# Wiki: binder changes at the acidic and aromatic face of a DUF433 protein

The target is a DUF433 domain-containing protein from a Dehalococcoidia bacterium. The binder is a nanobody, a single antibody domain that makes contact mainly through three loops, CDR1 to CDR3.

The site poses a mixed chemical problem. Exposed aromatic and aliphatic side chains offer greasy surface to cover, but acidic residues are scattered among them and arginines sit close by. A binder has to bury the greasy parts without stranding a charge or leaving a polar group unsatisfied.

Every structure here is a model, and every verdict on binding is a prediction drawn from how that modelled interface scored, not a laboratory measurement.

Target sequence: MSAEPEPQSESIDPRGHIVRTPGVVGGRPRIAGTRVRVVDVVEWHQGVGLSVEEIVANFPLSLADVYASLAYYHDHRDEIEEERREDEQYVERLLEQHPDRVHVFEE

Starting binder sequence: QVQLVESGGGLVQAGGSLRLSCAASGITFRKLSAAWYRQDPGKQRALVARILPGYYIEYDDSVKGRFTISRDNAKNTVHLQMNSLKPEDTAVYYCNAQDLKTGTEYWGQGTQVTVSS

Predicted starting complex, target first:
Amino acid sequence: MSAEPEPQSESIDPRGHIVRTPGVVGGRPRIAGTRVRVVDVVEWHQGVGLSVEEIVANFPLSLADVYASLAYYHDHRDEIEEERREDEQYVERLLEQHPDRVHVFEE
Amino acid sequence: QVQLVESGGGLVQAGGSLRLSCAASGITFRKLSAAWYRQDPGKQRALVARILPGYYIEYDDSVKGRFTISRDNAKNTVHLQMNSLKPEDTAVYYCNAQDLKTGTEYWGQGTQVTVSS
Repeated sequence: MSAEPEPQSESIDPRGHIVRTPGVVGGRPRIAGTRVRVVDVVEWHQGVGLSVEEIVANFPLSLADVYASLAYYHDHRDEIEEERREDEQYVERLLEQHPDRVHVFEE
Repeated sequence: QVQLVESGGGLVQAGGSLRLSCAASGITFRKLSAAWYRQDPGKQRALVARILPGYYIEYDDSVKGRFTISRDNAKNTVHLQMNSLKPEDTAVYYCNAQDLKTGTEYWGQGTQVTVSS
């Protein structure tokens, strides 16, 4: 008898490109089958200024994955912007605790 | 002009640690893909670790849990903390930066890492 519950991915966009899974990247919205979060796509597009085509050229993602991520962002802007702030705050705390040993963020 | 300058390589015993550093001038790491590659004799350069704009990071499976890539945007540097080193980690390590909009790549001159038993 197995006692191993498998994490259940929940599709959170109309076509199943975007999911959340407890224990995977903090349960944050991500592209199904990857560890790429919606917030990552938003940072690349909005923060760096990459076009959708440039994102697809640099990452093993489909156009549909990228468009779904941006659509999700615009429907859930406050949620994703809070995730960006949480990432920034986490880095600030690491720098304050270990100023000489700022380290890698988990995938 | 753009320059990437590696430092921190050297000779270390197996099980030891090294910290590689890459300082950039003429370009800013904040919006770039930054990476460390290694080159073994007679082989092409292979990705070791990459950090993308924001906080997305990739590692080669052979170094997960032992190596840590980081970016310090205030100092405009990228680092590779190499722990639990093995003789198989012996290689020349290169700092790489890539502008994801243009595809332009920048390379350092490399730093030798040698791990002795």

Residues are numbered sequentially along each chain, not by an antibody scheme.

In the starting model, the binder's CDR2 covered much of the site. Leu52 lay against the target's Trp44 and Phe59, Tyr55 against Asp87 and Val91, and Tyr56 against Val36, Asp40 and Trp44. Pro53 touched Val48 and hydrogen-bonded to Trp44 through its backbone. In CDR1, the Lys31 side chain hydrogen-bonded to the backbone of Gly47. In CDR3, Leu100 met Leu50 and Asn58, while Lys101 formed a salt bridge with Glu54.

## Trial 1: leucine 52 to phenylalanine, lysine 101 to arginine

Together, leucine 52 to phenylalanine in CDR2 and lysine 101 to arginine in CDR3 appeared to improve binding to the target, and the pair became the new parent. The contacts did not readily explain this. Phe52 kept Phe59 but lost Trp44, and Arg101 kept Leu50 but gave up the salt bridge with Glu54 and the hydrogen bond to the backbone of Gly49. The pose shifted, and the binder's Leu100 gained contact with Phe59. An aromatic pairing between Phe52 and Phe59 may have helped.

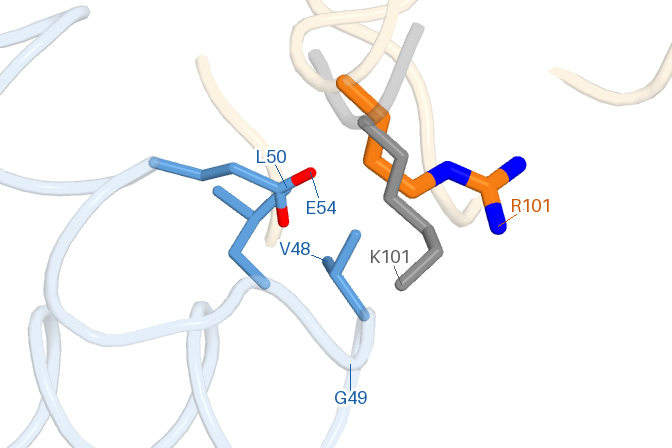
Lysine 101 to arginine, with the old side chain in gray, the new one in orange and the target's Val48, Gly49, Leu50 and Glu54 in blue. Here and below, any dashes link polar atoms that lie close in one sampled model; some don't hold up in repeat predictions, and the text doesn't count them.

## Trial 2: tyrosine 56 to threonine, leucine 100 to glycine

With tyrosine 56 to threonine and leucine 100 to glycine, the binder likely ranked far below the parent, which stayed in place. Tyr56 had covered the target's Arg35, Val36, Asp40 and Trp44, and Leu100 had rested on Leu50, Asn58 and Phe59. Neither replacement could be placed reliably in the model. Both changes removed bulk from greasy surface, which probably cost packing, though the trial cannot divide the loss between them.

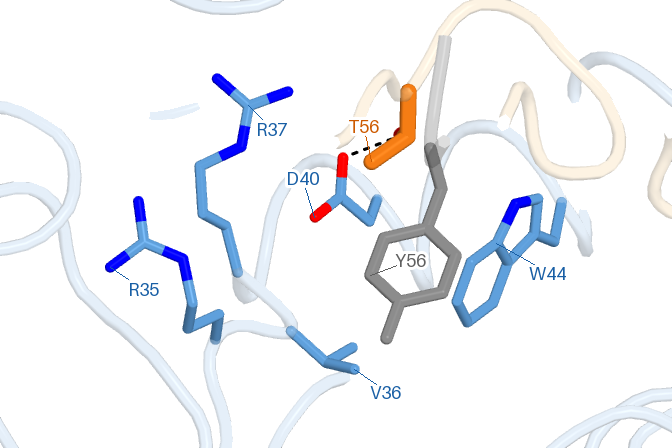
Tyrosine 56 to threonine, near the target's Arg35, Val36, Arg37, Asp40 and Trp44.

## Trial 3: phenylalanine 29 to leucine, serine 33 to alanine

Carrying phenylalanine 29 to leucine and serine 33 to alanine, both in CDR1, the binder was predicted to be improved in binding relative to the parent, and it became the new parent. Neither position had a steady contact with the target before or after. The pose shifted, so any benefit was presumably indirect, and the contacts do not show how it arose.

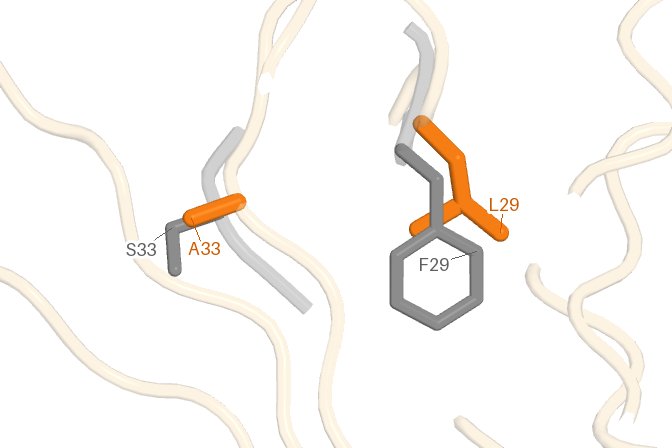
Phenylalanine 29 to leucine and serine 33 to alanine, with no target residue close enough to be drawn.

## Trial 4: tyrosine 55 to arginine, isoleucine 57 to leucine

Predicted binding after tyrosine 55 to arginine and isoleucine 57 to leucine was much weaker, so the parent was kept. Tyr55 had lain against the target's Asp87, Glu88 and Val91. Arg55 formed a salt bridge with Asp87 but sat near Arg37, a like charge, and lost Glu88 and Val91. Leu57 made only marginal contact with Glu106 and Glu107. The pose moved, and Leu100 lost its backbone hydrogen bond to Asn58. One new salt bridge probably did not repay the lost packing.

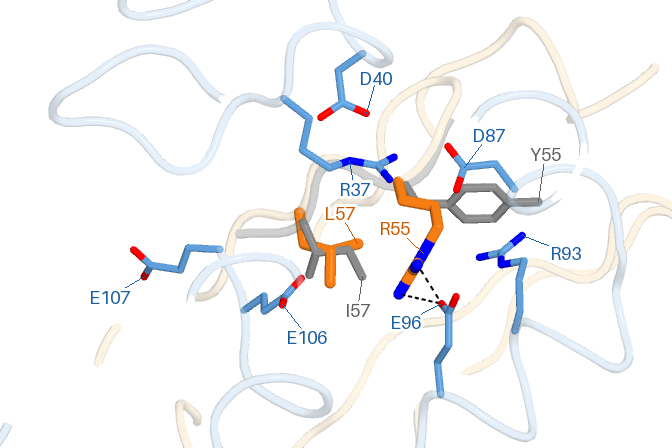
Tyrosine 55 to arginine and isoleucine 57 to leucine, near the target's Arg37, Asp40, Asp87, Arg93, Glu96, Glu106 and Glu107.

## Trial 5: tyrosine 55 to arginine, tyrosine 56 to phenylalanine

Tyrosine 55 to arginine, this time with tyrosine 56 to phenylalanine, appeared to impair binding to the target severely, and the parent stood. Arg55 again paired with Asp87, now with both Arg28 and Arg37 of the target nearby. Phe56 still covered Val36, Trp44 and Phe59 but no longer touched Asp40. Crowding of positive charge is a plausible cost at position 55, while the missing hydroxyl at position 56 may also have mattered.

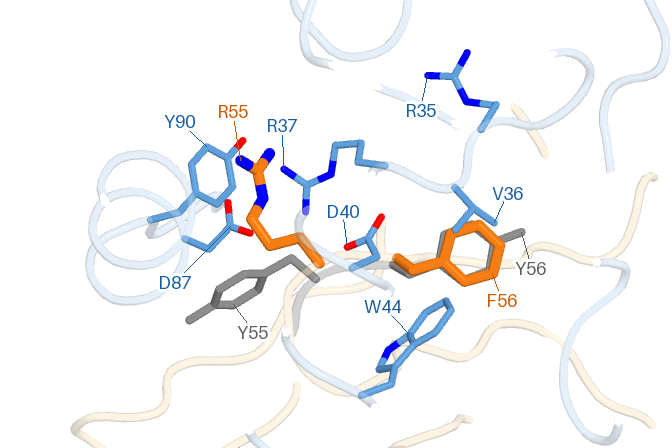
Tyrosine 55 to arginine and tyrosine 56 to phenylalanine, near the target's Arg35, Val36, Arg37, Asp40, Trp44, Asp87 and Tyr90.

## Trial 6: tyrosine 55 to phenylalanine, leucine 100 to proline

With tyrosine 55 to phenylalanine and leucine 100 to proline, the binder likely ranked below the parent, which was retained. Phe55 kept the target's Asp87 and Val91 but lost Glu88. Pro100 kept Leu50 and the backbone hydrogen bond to Asn58, yet lost its packing on Asn58 and Phe59. The reduced side-chain coverage may account for the drop, with the two changes' shares unknown.

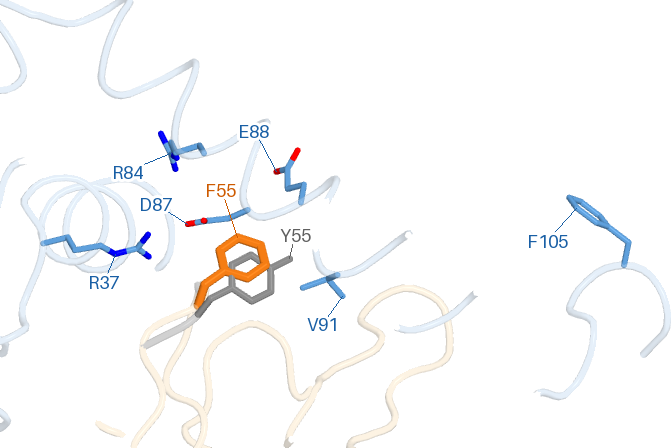
Tyrosine 55 to phenylalanine, near the target's Arg37, Arg84, Asp87, Glu88, Val91 and Phe105.

## Trial 7: alanine 34 to serine, glutamine 98 to arginine

Carrying alanine 34 to serine in CDR1 and glutamine 98 to arginine in CDR3, the binder was predicted to be improved in binding relative to the parent, and it became the new parent. Position 34 had no steady target contact with either residue. Gln98 had none either, but Arg98 hydrogen-bonded to the target's Asn58. That added polar contact is the likelier source of the gain, although the changes were not separated.

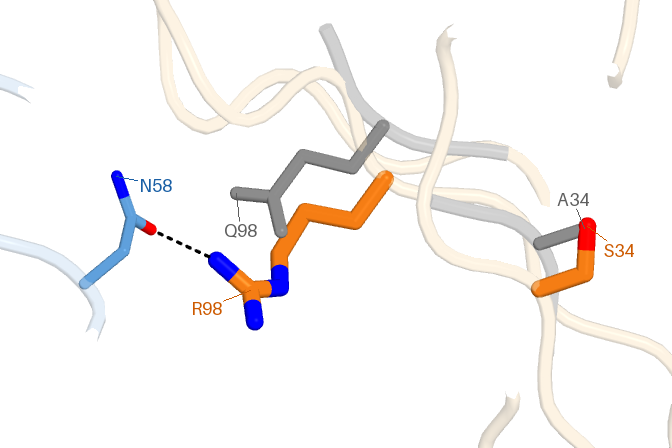
Glutamine 98 to arginine and alanine 34 to serine, with the target's Asn58.

## Trial 8: tyrosine 55 to glutamate, tyrosine 56 to histidine

Predicted binding after tyrosine 55 to glutamate and tyrosine 56 to histidine was much weaker, and the parent remained. Glu55 kept only Val91, losing Asp87 and Glu88. His56 held Val36 and Trp44 but lost Asp40 and Phe59. A negative charge beside an acidic stretch of the target was probably unwelcome, and the smaller ring at position 56 covered less surface.

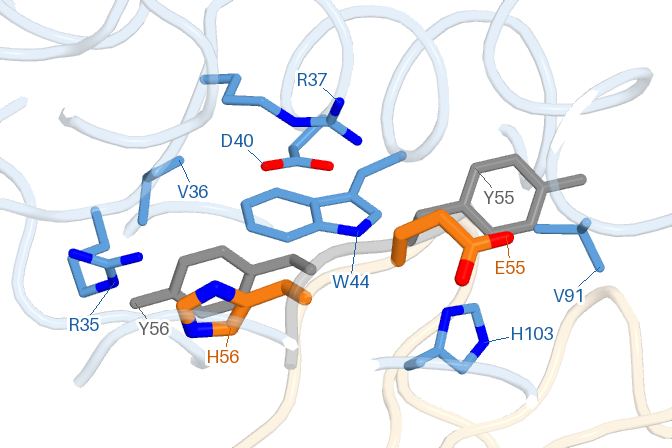
Tyrosine 56 to histidine and tyrosine 55 to glutamate, near the target's Arg35, Val36, Arg37, Asp40, Trp44, Val91 and His103.

## Trial 9: phenylalanine 52 to proline, arginine 101 to lysine

Phenylalanine 52 to proline with arginine 101 to lysine appeared to impair binding to the target severely, so the parent was kept. Lys101 recovered the salt bridge with Glu54 and the hydrogen bond to the backbone of Gly49, and Pro52 touched both Trp44 and Phe59. Even so, the pose shifted, Asp72 lost Leu95, and Arg98 lost its hydrogen bond to Asn58. Those losses may have outweighed the local gains.

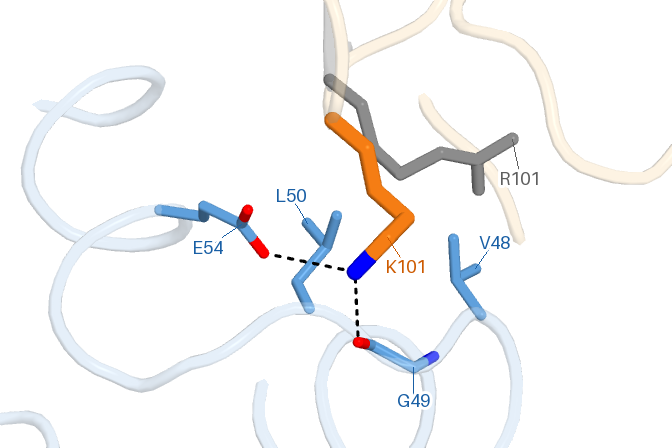
Arginine 101 to lysine, near the target's Val48, Gly49, Leu50 and Glu54.

## Trial 10: phenylalanine 52 to tyrosine, glycine 54 to glutamine

With phenylalanine 52 to tyrosine and glycine 54 to glutamine, the binder likely ranked far below the parent, which held its place. Tyr52 still rested on Phe59. Gln54 replaced a glycine that had hardly met the target, packing on Glu43 and hydrogen-bonding to Asp87. Tyr56 lost Asp40 as the pose moved. The contacts gained and lost do not explain so large a drop.

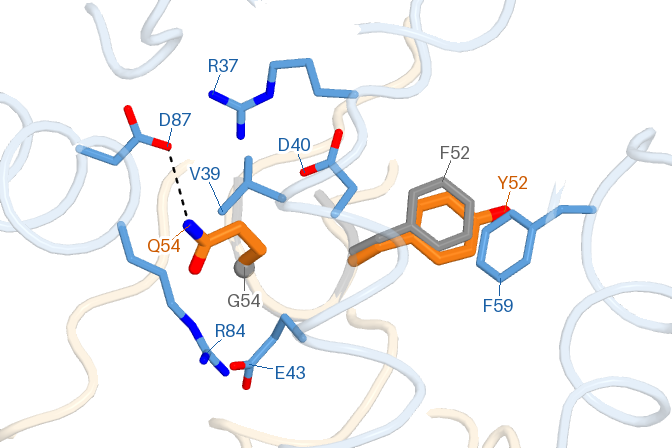
Glycine 54 to glutamine and phenylalanine 52 to tyrosine, near the target's Arg37, Val39, Asp40, Glu43, Phe59, Arg84 and Asp87.

## Trial 11: phenylalanine 52 to methionine, tyrosine 56 to tryptophan

Carrying phenylalanine 52 to methionine and tyrosine 56 to tryptophan, the binder was predicted to be greatly impaired in binding relative to the parent, which was not replaced. Met52 kept Phe59, and Trp56 kept all four of Tyr56's partners: Val36, Asp40, Trp44 and Phe59. The pose shifted and Tyr55 lost Glu88. Tryptophan's extra bulk may have fitted poorly, but the contact list alone does not account for the result.

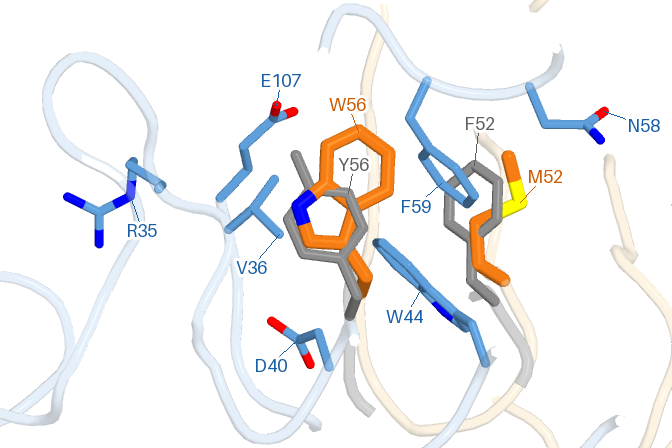
Tyrosine 56 to tryptophan and phenylalanine 52 to methionine, near the target's Arg35, Val36, Asp40, Trp44, Asn58, Phe59 and Glu107.

## Trial 12: tyrosine 55 to serine, tyrosine 56 to glutamate

Predicted binding after tyrosine 55 to serine and tyrosine 56 to glutamate was much weaker, and the parent stayed. Neither new side chain had a dependable modelled position, so their contacts cannot be read. The pair did remove two neighbouring aromatic rings from the center of CDR2, and that loss of greasy surface is a reasonable explanation.

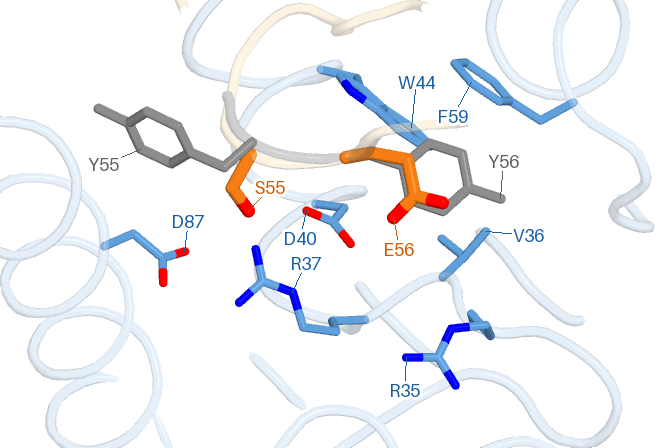
Tyrosine 56 to glutamate and tyrosine 55 to serine, laid onto the earlier design's pose near the target's Arg35, Val36, Arg37, Asp40, Trp44, Phe59 and Asp87.

## Trial 13: arginine 30 to serine, glycine 54 to leucine

Arginine 30 to serine in CDR1 and glycine 54 to leucine in CDR2 appeared to impair binding to the target severely, leaving the parent unchanged. Arg30 had only grazed Gly47, and Ser30 had no steady contact. Leu54 gained Val39 and Glu43, but as the pose shifted, Lys31 lost Val48, Tyr55 lost Glu88 and Tyr56 lost Asp40. Bulk at position 54 may have disturbed its tyrosine neighbours.

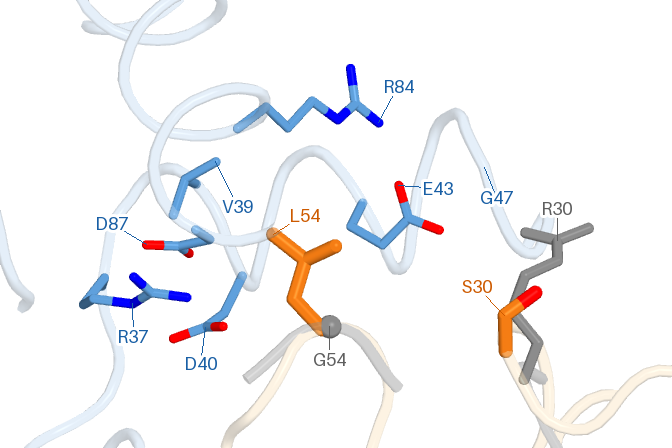
Glycine 54 to leucine and arginine 30 to serine, near the target's Arg37, Val39, Asp40, Glu43, Gly47, Arg84 and Asp87.

## Trial 14: proline 53 to alanine, arginine 101 to valine

With proline 53 to alanine and arginine 101 to valine, the binder likely ranked below the parent, which was kept. Ala53 retained the backbone hydrogen bond to Trp44 but lost Val48. Val101 exchanged Leu50 for Glu54, an acid it could not pair with. Smaller side chains at both positions probably meant less greasy contact.

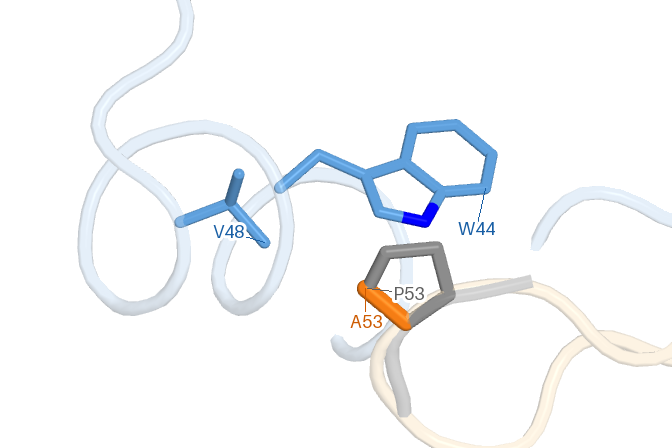
Proline 53 to alanine, near the target's Trp44 and Val48.

## Trial 15: tyrosine 55 to glycine, leucine 100 to methionine

Carrying tyrosine 55 to glycine and leucine 100 to methionine, the binder was predicted to be greatly impaired in binding relative to the parent, which stood. Gly55 did little more than graze Phe105, giving up Asp87, Glu88 and Val91. Met100 touched Leu50 and Phe59 but lost Asn58, including the backbone hydrogen bond. Arg30 gained a salt bridge with Glu88 in the shifted pose, which evidently did not compensate in the prediction.

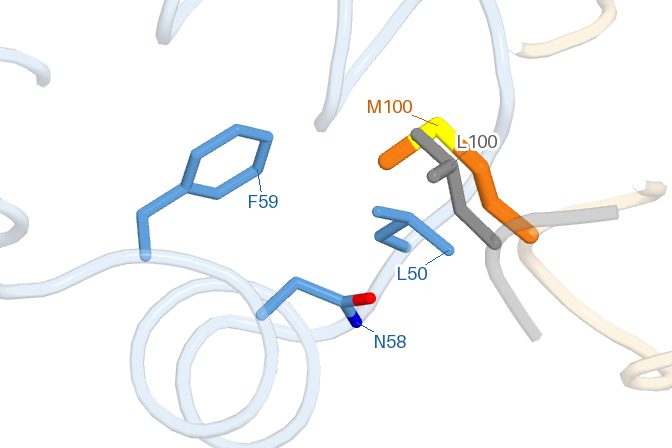
Leucine 100 to methionine, near the target's Leu50, Asn58 and Phe59.

## Trial 16: arginine 98 to lysine, leucine 100 to phenylalanine

Predicted binding after arginine 98 to lysine and leucine 100 to phenylalanine was much weaker, and the parent was retained. Lys98 lost the hydrogen bond to Asn58. Phe100 still packed on Leu50 and Asn58, but its backbone hydrogen bond to Asn58 was gone. Keeping the positive charge at position 98 was therefore not enough to preserve the contact, and weaker polar contact with Asn58 may explain the decline.

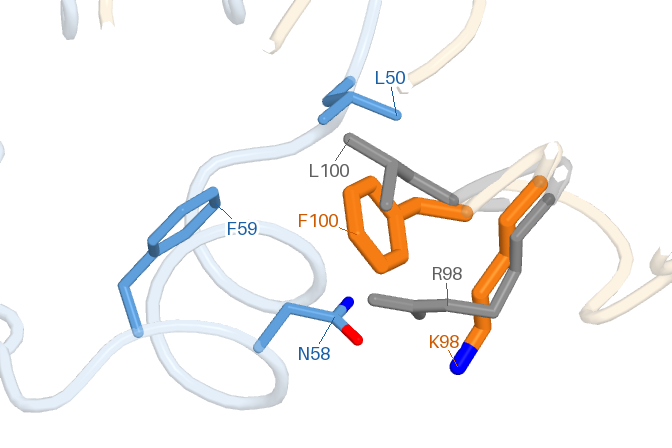
Leucine 100 to phenylalanine and arginine 98 to lysine, near the target's Leu50, Asn58 and Phe59.

## The best design

The best design was the parent set in trial 7. It carried phenylalanine 52, arginine 101, leucine 29, alanine 33, serine 34 and arginine 98, and was predicted to bind far better than the starting design.

Final binder sequence: QVQLVESGGGLVQAGGSLRLSCAASGITLRKLASAWYRQDPGKQRALVARIFPGYYIEYDDSVKGRFTISRDNAKNTVHLQMNSLKPEDTAVYYCNARDLRTGTEYWGQGTQVTVSS

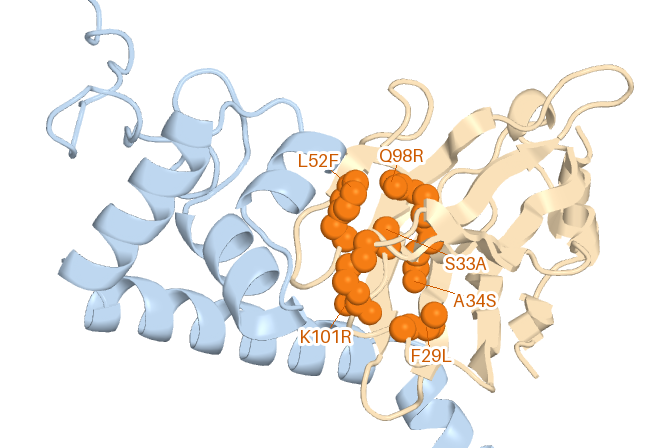
The whole final complex, with the target in pale blue, the binder in pale orange and the side chains that differ from the start as orange spheres.

## What this target wants from a binder

The predictions favor an aromatic CDR2. Tyrosine is favored at position 55, against Asp87, Glu88 and Val91, and at position 56, against Val36, Asp40, Trp44 and Phe59. Every replacement at either position came in a losing pair, whether charged, small or aromatic, so exact shares remain uncertain. A salt bridge from position 55 to Asp87 did not rescue arginine.

Phenylalanine is favored at position 52, facing Phe59, and proline at position 53, beside Trp44 and Val48. Glycine is the safer choice at position 54, since both larger residues tried there came in losing pairs despite gaining contacts.

In CDR3, the predictions favor leucine at position 100, where it meets Leu50 and Asn58 by packing and by a backbone hydrogen bond. They favor arginine at position 98 for its hydrogen bond to Asn58, and arginine at position 101 over lysine or valine, though the reason there is unclear. The leucine, alanine and serine at positions 29, 33 and 34 were carried in winning pairs without touching the target, so their benefit is the least explained.

What to avoid, on these predictions, is trading aromatic cover for charge in the middle of CDR2, or judging a change by its new contacts alone: several losing pairs gained a hydrogen bond or salt bridge while the wider pose shifted.